Binder edits at a strand-rich surface of an iron transport protein

The binder covered a largely hydrophobic surface of strands and adjoining loops on its target, an iron complex transport system ATP-binding protein from Actinomycetes. This 66-residue minibinder laid its single strand between two target strands, with its helices resting alongside. All structures and outcomes here were computed predictions about the interface, and none was measured in a laboratory.

Target sequence: MRLPSLCPLNLIDEPTTGLDVAAREQLLETIDALSVRSPELSTLLVTHHLEEIPETTTHAALISDGRLTAAGPIVEVLTSEQVSAAFDHPIEVGFADRRWSARAVRAGAAPRTTGAGRIAVALG

Starting binder: QPPPPRSKKELLEAVKNNPEVFRIWKAEFLRLLEEAKRSPGPIFIISPSEEDAKDNLEAIRYILAA

Backbone model:
């Protein structure tokens, strides 16, 4: 049952965890549609996977070890610098094909110098 | 392998047991929700692990359901 409070809030825990590929895509489409159809409803989702974040997301917060390390417009929050600081590990954050992504950068990986993506590739 | 969290439910326990922590976190969430109302769309709380996400969810539920 929803909360009896006056604030229309939808709080969702890890919305795509455990779903197969088709179900995940359907849920992301549903979240996108809900944001358009019901702009008065505040939807707050908690996740540890950036790929669960739909493209319609406007704001985000990083909470790590009980600390709010960044909050605000999502493009200012989901950067490699902010996410790396919050996770205390080098993380490359990307946005491609209408989806956010995060991947750990290996320790000792060479910085990119070629202008290709931000992924370091070991030659050998 | 990443180190485990130092304590489970660290945020939830803090907001339950310390009224000043509760007020600070509630104010931060209310400010974020107010800023987001200018643009329709969901707001995401991102945590570094599943365990942190569960703690953060329960803390948010406690703060905003009261």
């Amino acid at each position: 049952m929803r909360l009896p409070s006056l604030c229309p809030l939808n709080l969702i825990d890890e919305p795509t965890t455990g779903l197969d590929v088709a179900a995940r895509e359907q849920l992301l489409e549903t979240i996108d549609a809900l944001s358009v159809r019901s702009p008065e409803l505040s939807t707050l989702l908690v996740t540890h996977h950036l790929e669960e974040i739909p493209e319609t997301t406007t704001h985000a917060a990083l909470i790590s070890d009980g600390r709010l390390t960044a909050a605000g417009p999502i493009v200012e929050v989901l950067t490699s610098e902010q996410v790396s600081a919050a996770f205390d590990h080098p993380i490359e954050v990307g946005f491609a094909d209408r989806r956010w992504s995060a991947r750990a950068v290996r320790a000792g990986a060479a910085p990119r110098t070629t202008g290709a993506g931000r992924i370091a590739v070991a030659l050998g | 392998q990443p180190p485990p969290p130092r304590s489970k439910k660290e945020l939830l326990e803090a907001v339950k047991n310390n009224p000043e922590v509760f007020r600070i976190w509630k104010a931060e969430f209310l400010r974020l929700l107010e800023e987001a109302k200018r643009s329709p769309g969901p707001i995401f709380i991102i945590s570094p692990s599943e365990e942190d996400a569960k703690d953060n969810l329960e803390a948010i539920r406690y703060i905003l359901a009261a």

Each variant was made from the running best, initially the starting binder, and compared with it. Edited positions always refer to the binder.

The first variant changed I to N at position 46, in the strand. I46 touched target I53, L62, L78 and F87 and formed backbone hydrogen bonds with target A61 and I63. The edit was predicted to diminish binding. No reliable placement emerged, probably because a polar amide suited this hydrophobic pocket poorly.

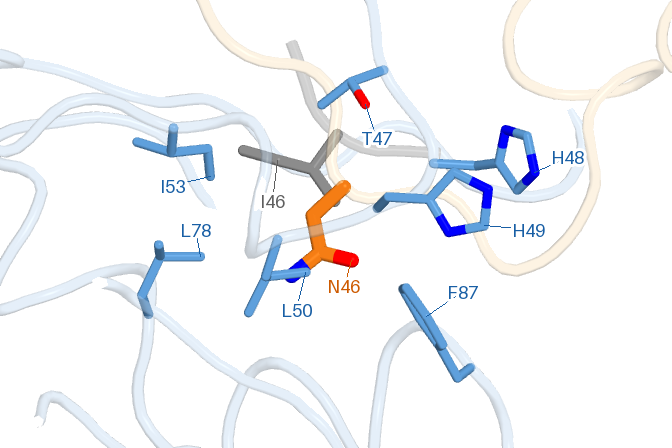
I to N at position 46, overlaid on the earlier pose, with the old side chain gray, the new orange, and target residues including I53, L78 and F87 blue. Here and below, any dashes link polar atoms that lie close in one sampled model; the text counts only contacts that most of the models share.

Next came I to T at position 43, where the strand's isoleucine bonded to the backbone of target T43 and L45 and touched target L44 and H59. A predicted gain made this the running best. Threonine, also branched and suited to strands, kept those contacts, and binder L33 reached target L9. The contacts did not clearly explain the gain.

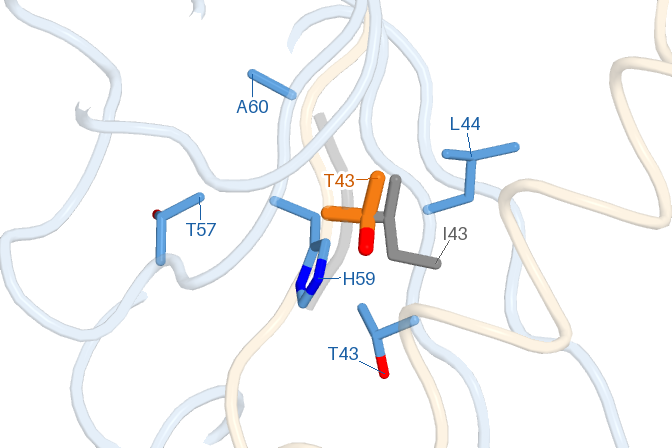
I to T at position 43, beside target T43, L44 and H59.

A to Y at position 36 replaced a second-helix alanine lying against target H59. The variant underperformed in silico. Its placement was uncertain, suggesting too little room for an aromatic ring.

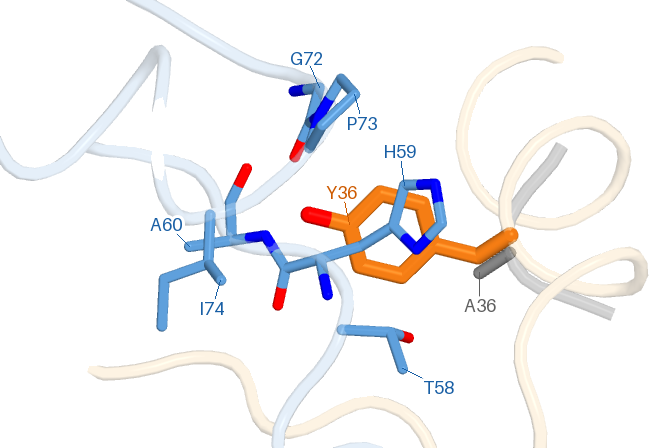
A to Y at position 36, overlaid on the earlier pose near target T58, H59 and A60.

F to G at position 44 removed a strand side chain that touched target L45, T47, E52, I53, P54 and T57. The predicted gain was large, and the edit was carried forward. Glycine kept only the backbone bonds to target H59 and A61, while binder P42 exchanged target L45 for P54 and T56. Despite its many contacts, the ring may have crowded the paired strands.

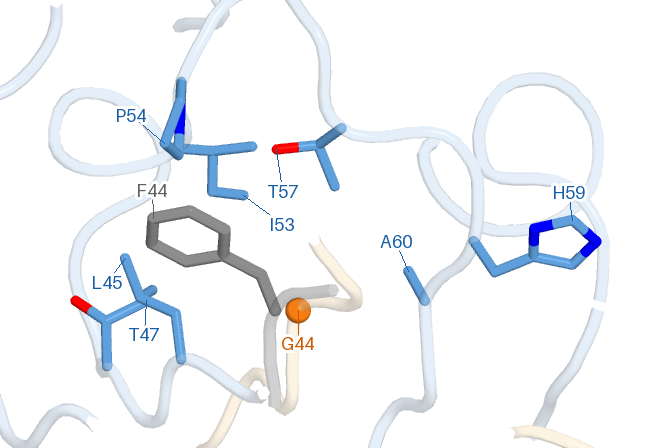
F to G at position 44, among target L45, I53, P54 and H59.

K to A at position 8 shortened a first-helix lysine with no stable target contact. Predicted binding was essentially unchanged, so the running best stood. Alanine grazed target D65 and G66, and binder S7 gained a backbone bond to that aspartate, without evident benefit.

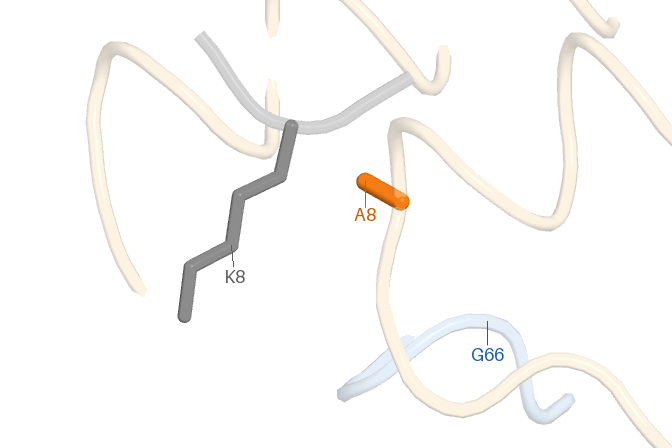
K to A at position 8 near target G66, with the old binder overlaid on the new pose.

The next variant combined K to A at position 8 with L to A at position 57, whose third-helix leucine touched target L11, D13 and V46. It outperformed the running best in silico, and both edits were kept. A57 still met target D13 and V46, and binder A53 reached target E14. Binder D52 no longer sat near the like charge of target D65, although binder F29 lost its contact with target I63. Since the position 8 edit alone was neutral, the smaller residue at 57 probably helped, perhaps by letting the helix settle differently.

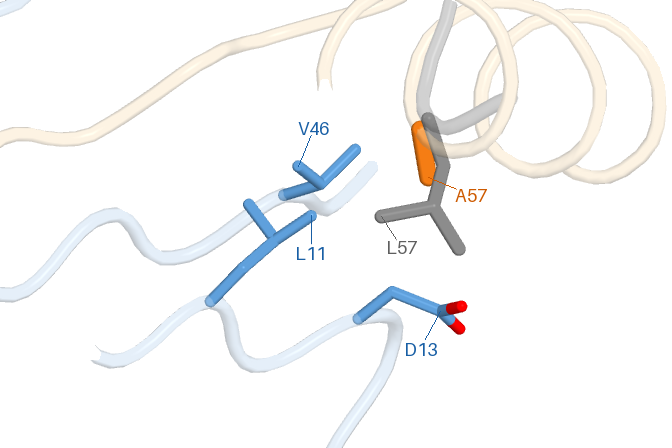
L to A at position 57, facing target L11, D13 and V46.

I to W at position 46 was paired with S to Y at position 47. The isoleucine occupied the hydrophobic pocket, and the serine bonded to the backbone of target T47. By the model, this variant was far less likely to bind. It had no dependable pose; either large ring, or both, could have obstructed strand pairing.

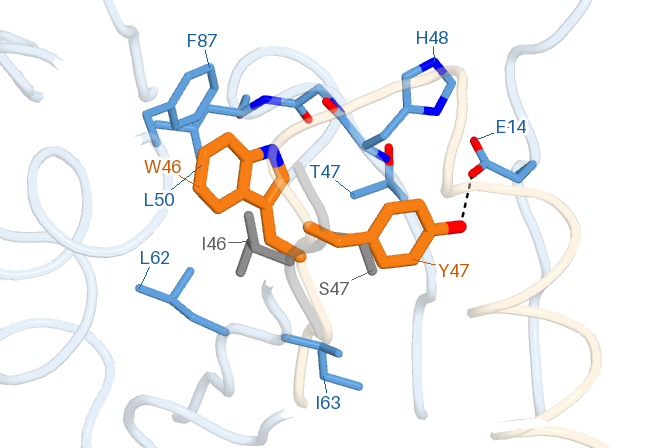
I to W at position 46 and S to Y at position 47, near target T47, H48, L62 and F87.

L to V at position 32 came with G to K at position 44. The second-helix leucine touched target H59, and the glycine bonded to target H59 and A61. A large predicted loss followed, with no trustworthy placement. Lysine may have restored crowding at 44, but valine also favors helices less than leucine does, and the effects were not separated.

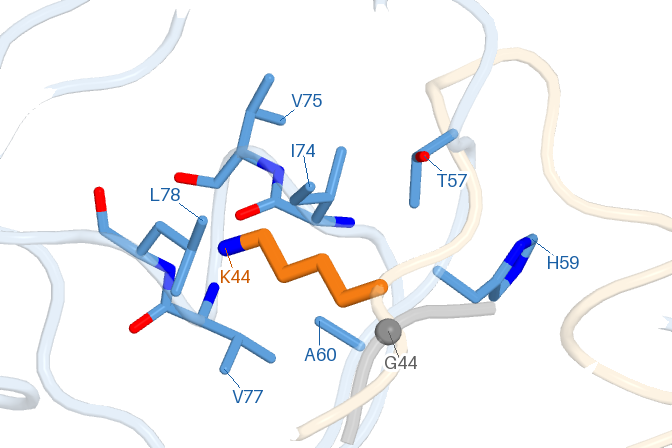
G to K at position 44, overlaid on the earlier pose near target T57, H59 and I74.

Another pair was P to Y at position 42 and I to Y at position 45. The loop proline touched target T43, P54, T56 and T57, while the strand isoleucine lay against target L44, V46 and I63. Together the edits were predicted to diminish binding sharply. The binder could not be placed reliably, perhaps through lost loop rigidity, excess bulk or both.

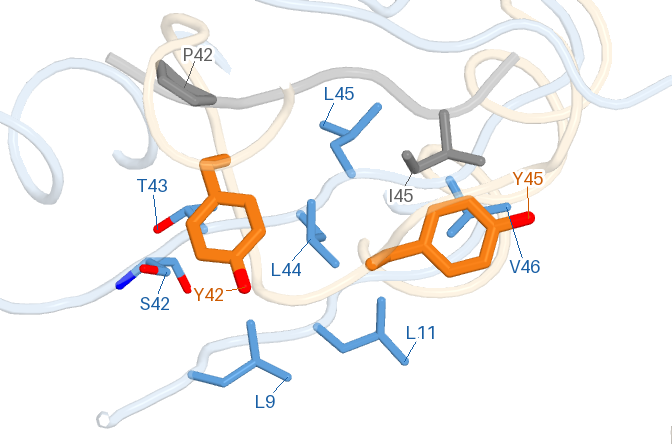
P to Y at position 42 and I to Y at position 45, overlaid on the earlier pose near target T43, L44 and V46.

L to S at position 64 altered a third-helix contact with target L9. This variant underperformed greatly in silico and lacked a convincing pose. A small polar serine presumably could not replace the hydrophobic contact between two leucines.

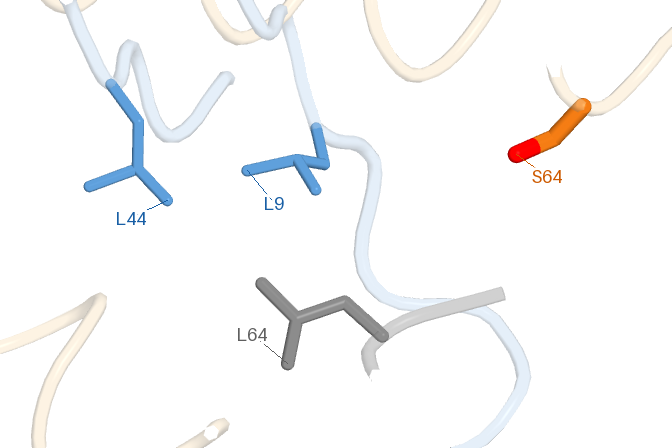
L to S at position 64, overlaid on the earlier pose beside target L9 and L44.

S to M at position 7 accompanied A to G at position 36. The loop serine bonded to the backbone of target D65, and the alanine touched target H59. The result was a large predicted loss. Methionine kept the bond, but glycine only brushed target H59, and binder S39 lost its hydrogen bond to target T58. Glycine may have loosened the helix, though neither edit was tested alone.

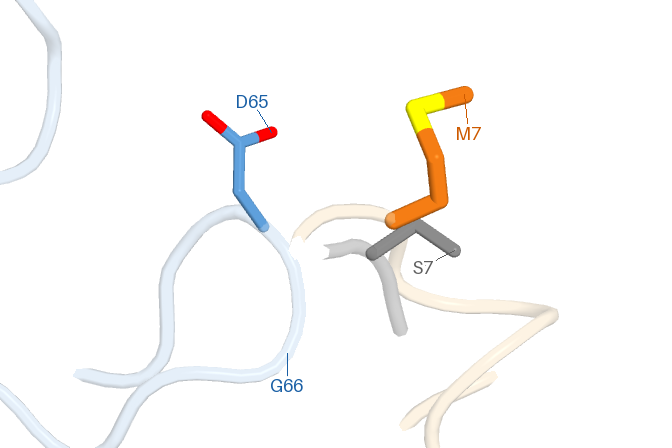
S to M at position 7, beside target D65 and G66.

I to N at position 46 was then tried on the current running best, again replacing the contact with target I53, L62, L78 and F87. Binding was predicted to diminish greatly. Once more no pose was reliable, consistent with a pocket needing a nonpolar occupant.

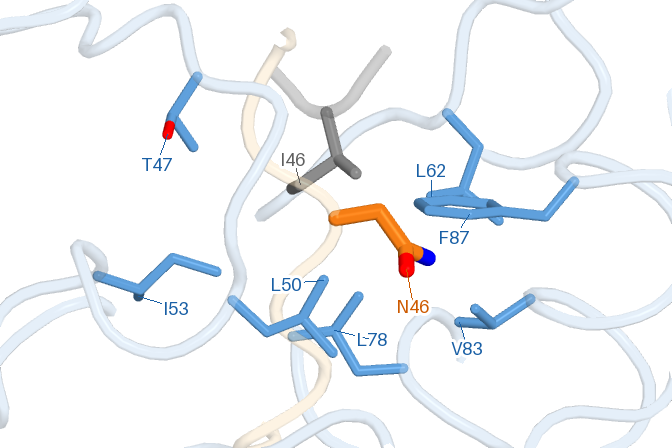
I to N at position 46, overlaid on the earlier pose among target I53, L62, L78 and F87.

A to L at position 36 enlarged the side chain facing target H59. The model rated this variant much less likely to bind. Leucine made only glancing contact with target L44 and H59, while binder L32 lost target H59 and binder S39 lost its bond to target T58. The added bulk probably displaced the helix.

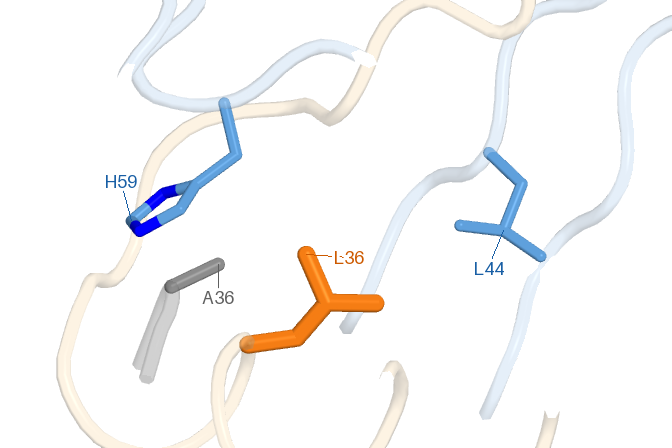
A to L at position 36, near target L44 and H59.

E to K at position 50 reversed a third-helix charge beside target H48. Predicted binding held about level, and the edit was not kept. Lysine touched the same histidine, suggesting that this contact depended little on charge.

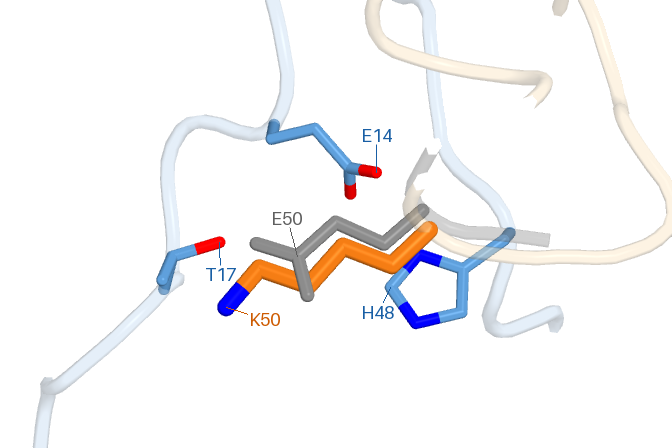
E to K at position 50, near target E14, T17 and H48.

A to E at position 36 put an acid in place of the methyl group against target H59. The predicted loss was large, and the binder's placement became uncertain. Like tyrosine and leucine, glutamate was probably too big, with burial of its charge a possible further cost.

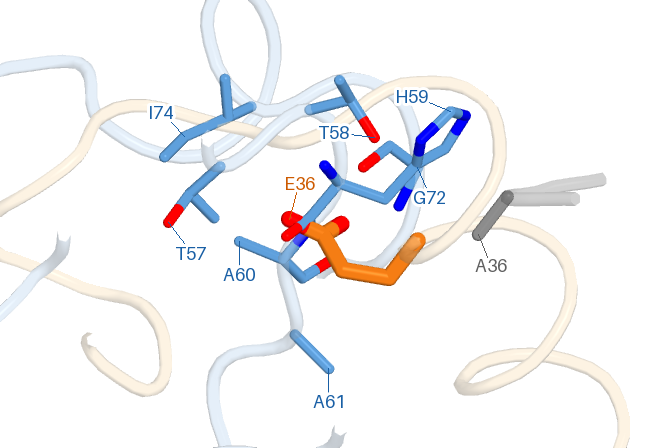
A to E at position 36, overlaid on the earlier pose near target T58, H59 and A60.

T to I at position 43 restored the starting residue where threonine touched target L44 and H59 and bonded to target T43 and L45. The edit was predicted to boost binding and was carried forward. Isoleucine kept the same partners, while binder R61 lost a salt bridge to target D13 and binder P42 lost target P54. These contacts did not explain the gain. Because the opposite edit had helped earlier, the preference probably depended on the intervening edits, perhaps the neighboring glycine.

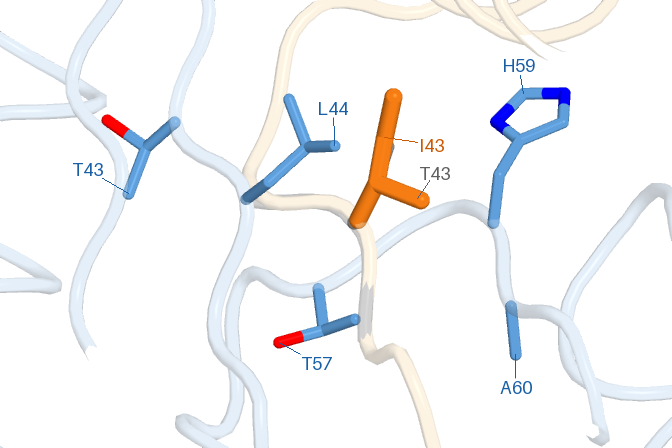
T to I at position 43, beside target T43, L44 and H59.

R to K at position 6 exchanged a loop residue that skimmed target D65 and G66. The variant performed about equally in silico, leaving the running best in place. Lysine preserved both the positive charge and the faint contacts.

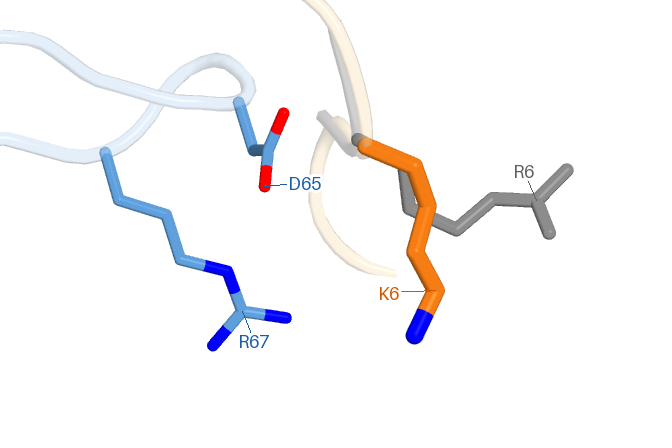
R to K at position 6, near target D65 and R67.

N to W at position 56 replaced a third-helix asparagine resting against target I63. By the model, binding became far less likely. Tryptophan touched target I63 and G66, but binder W25 and L11 lost their respective contacts with those residues, and binder S7 lost its bond to target D65. The ring apparently competed with the binder's own side chains for space.

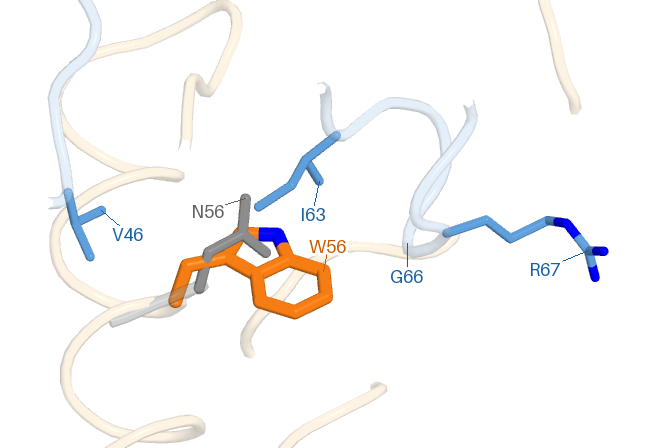
N to W at position 56, near target V46, I63 and G66.

The best design overall was the variant that restored I43. It carried K to A at position 8, F to G at position 44 and L to A at position 57, and it far outperformed the start in silico.

Final binder: QPPPPRSAKELLEAVKNNPEVFRIWKAEFLRLLEEAKRSPGPIGIISPSEEDAKDNAEAIRYILAA

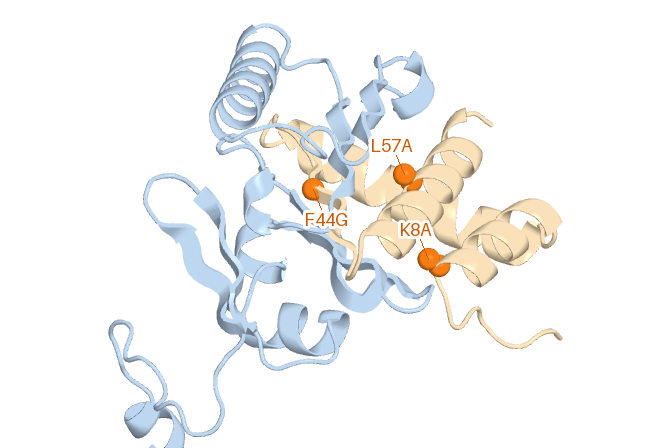
The whole final complex, with the target pale blue, the binder pale orange and side chains differing from the start as orange spheres.

For this target, the predictions favored a binder strand at positions 43 to 47, hydrogen-bonded through its backbone to target strands on both sides. It did best with glycine at 44 and isoleucine at 46, the latter in the pocket formed by target L50, I53, L62, L78 and F87. Position 43 accepted isoleucine or threonine, depending on context. Binder P42, I45 and S47 also carried contacts, although they were edited only in pairs.

Around the strand, the predictions favored alanine at 36 against target H59, hydrophobic leucine at 64 against target L9, and probably a small residue at 57. Positions 6, 8 and 50 tolerated the edits tried. The changes to avoid, by the model, were polar replacements at 46 or 64, larger side chains at 36 or 44, tryptophan at 56, and probably large aromatic rings elsewhere along the strand.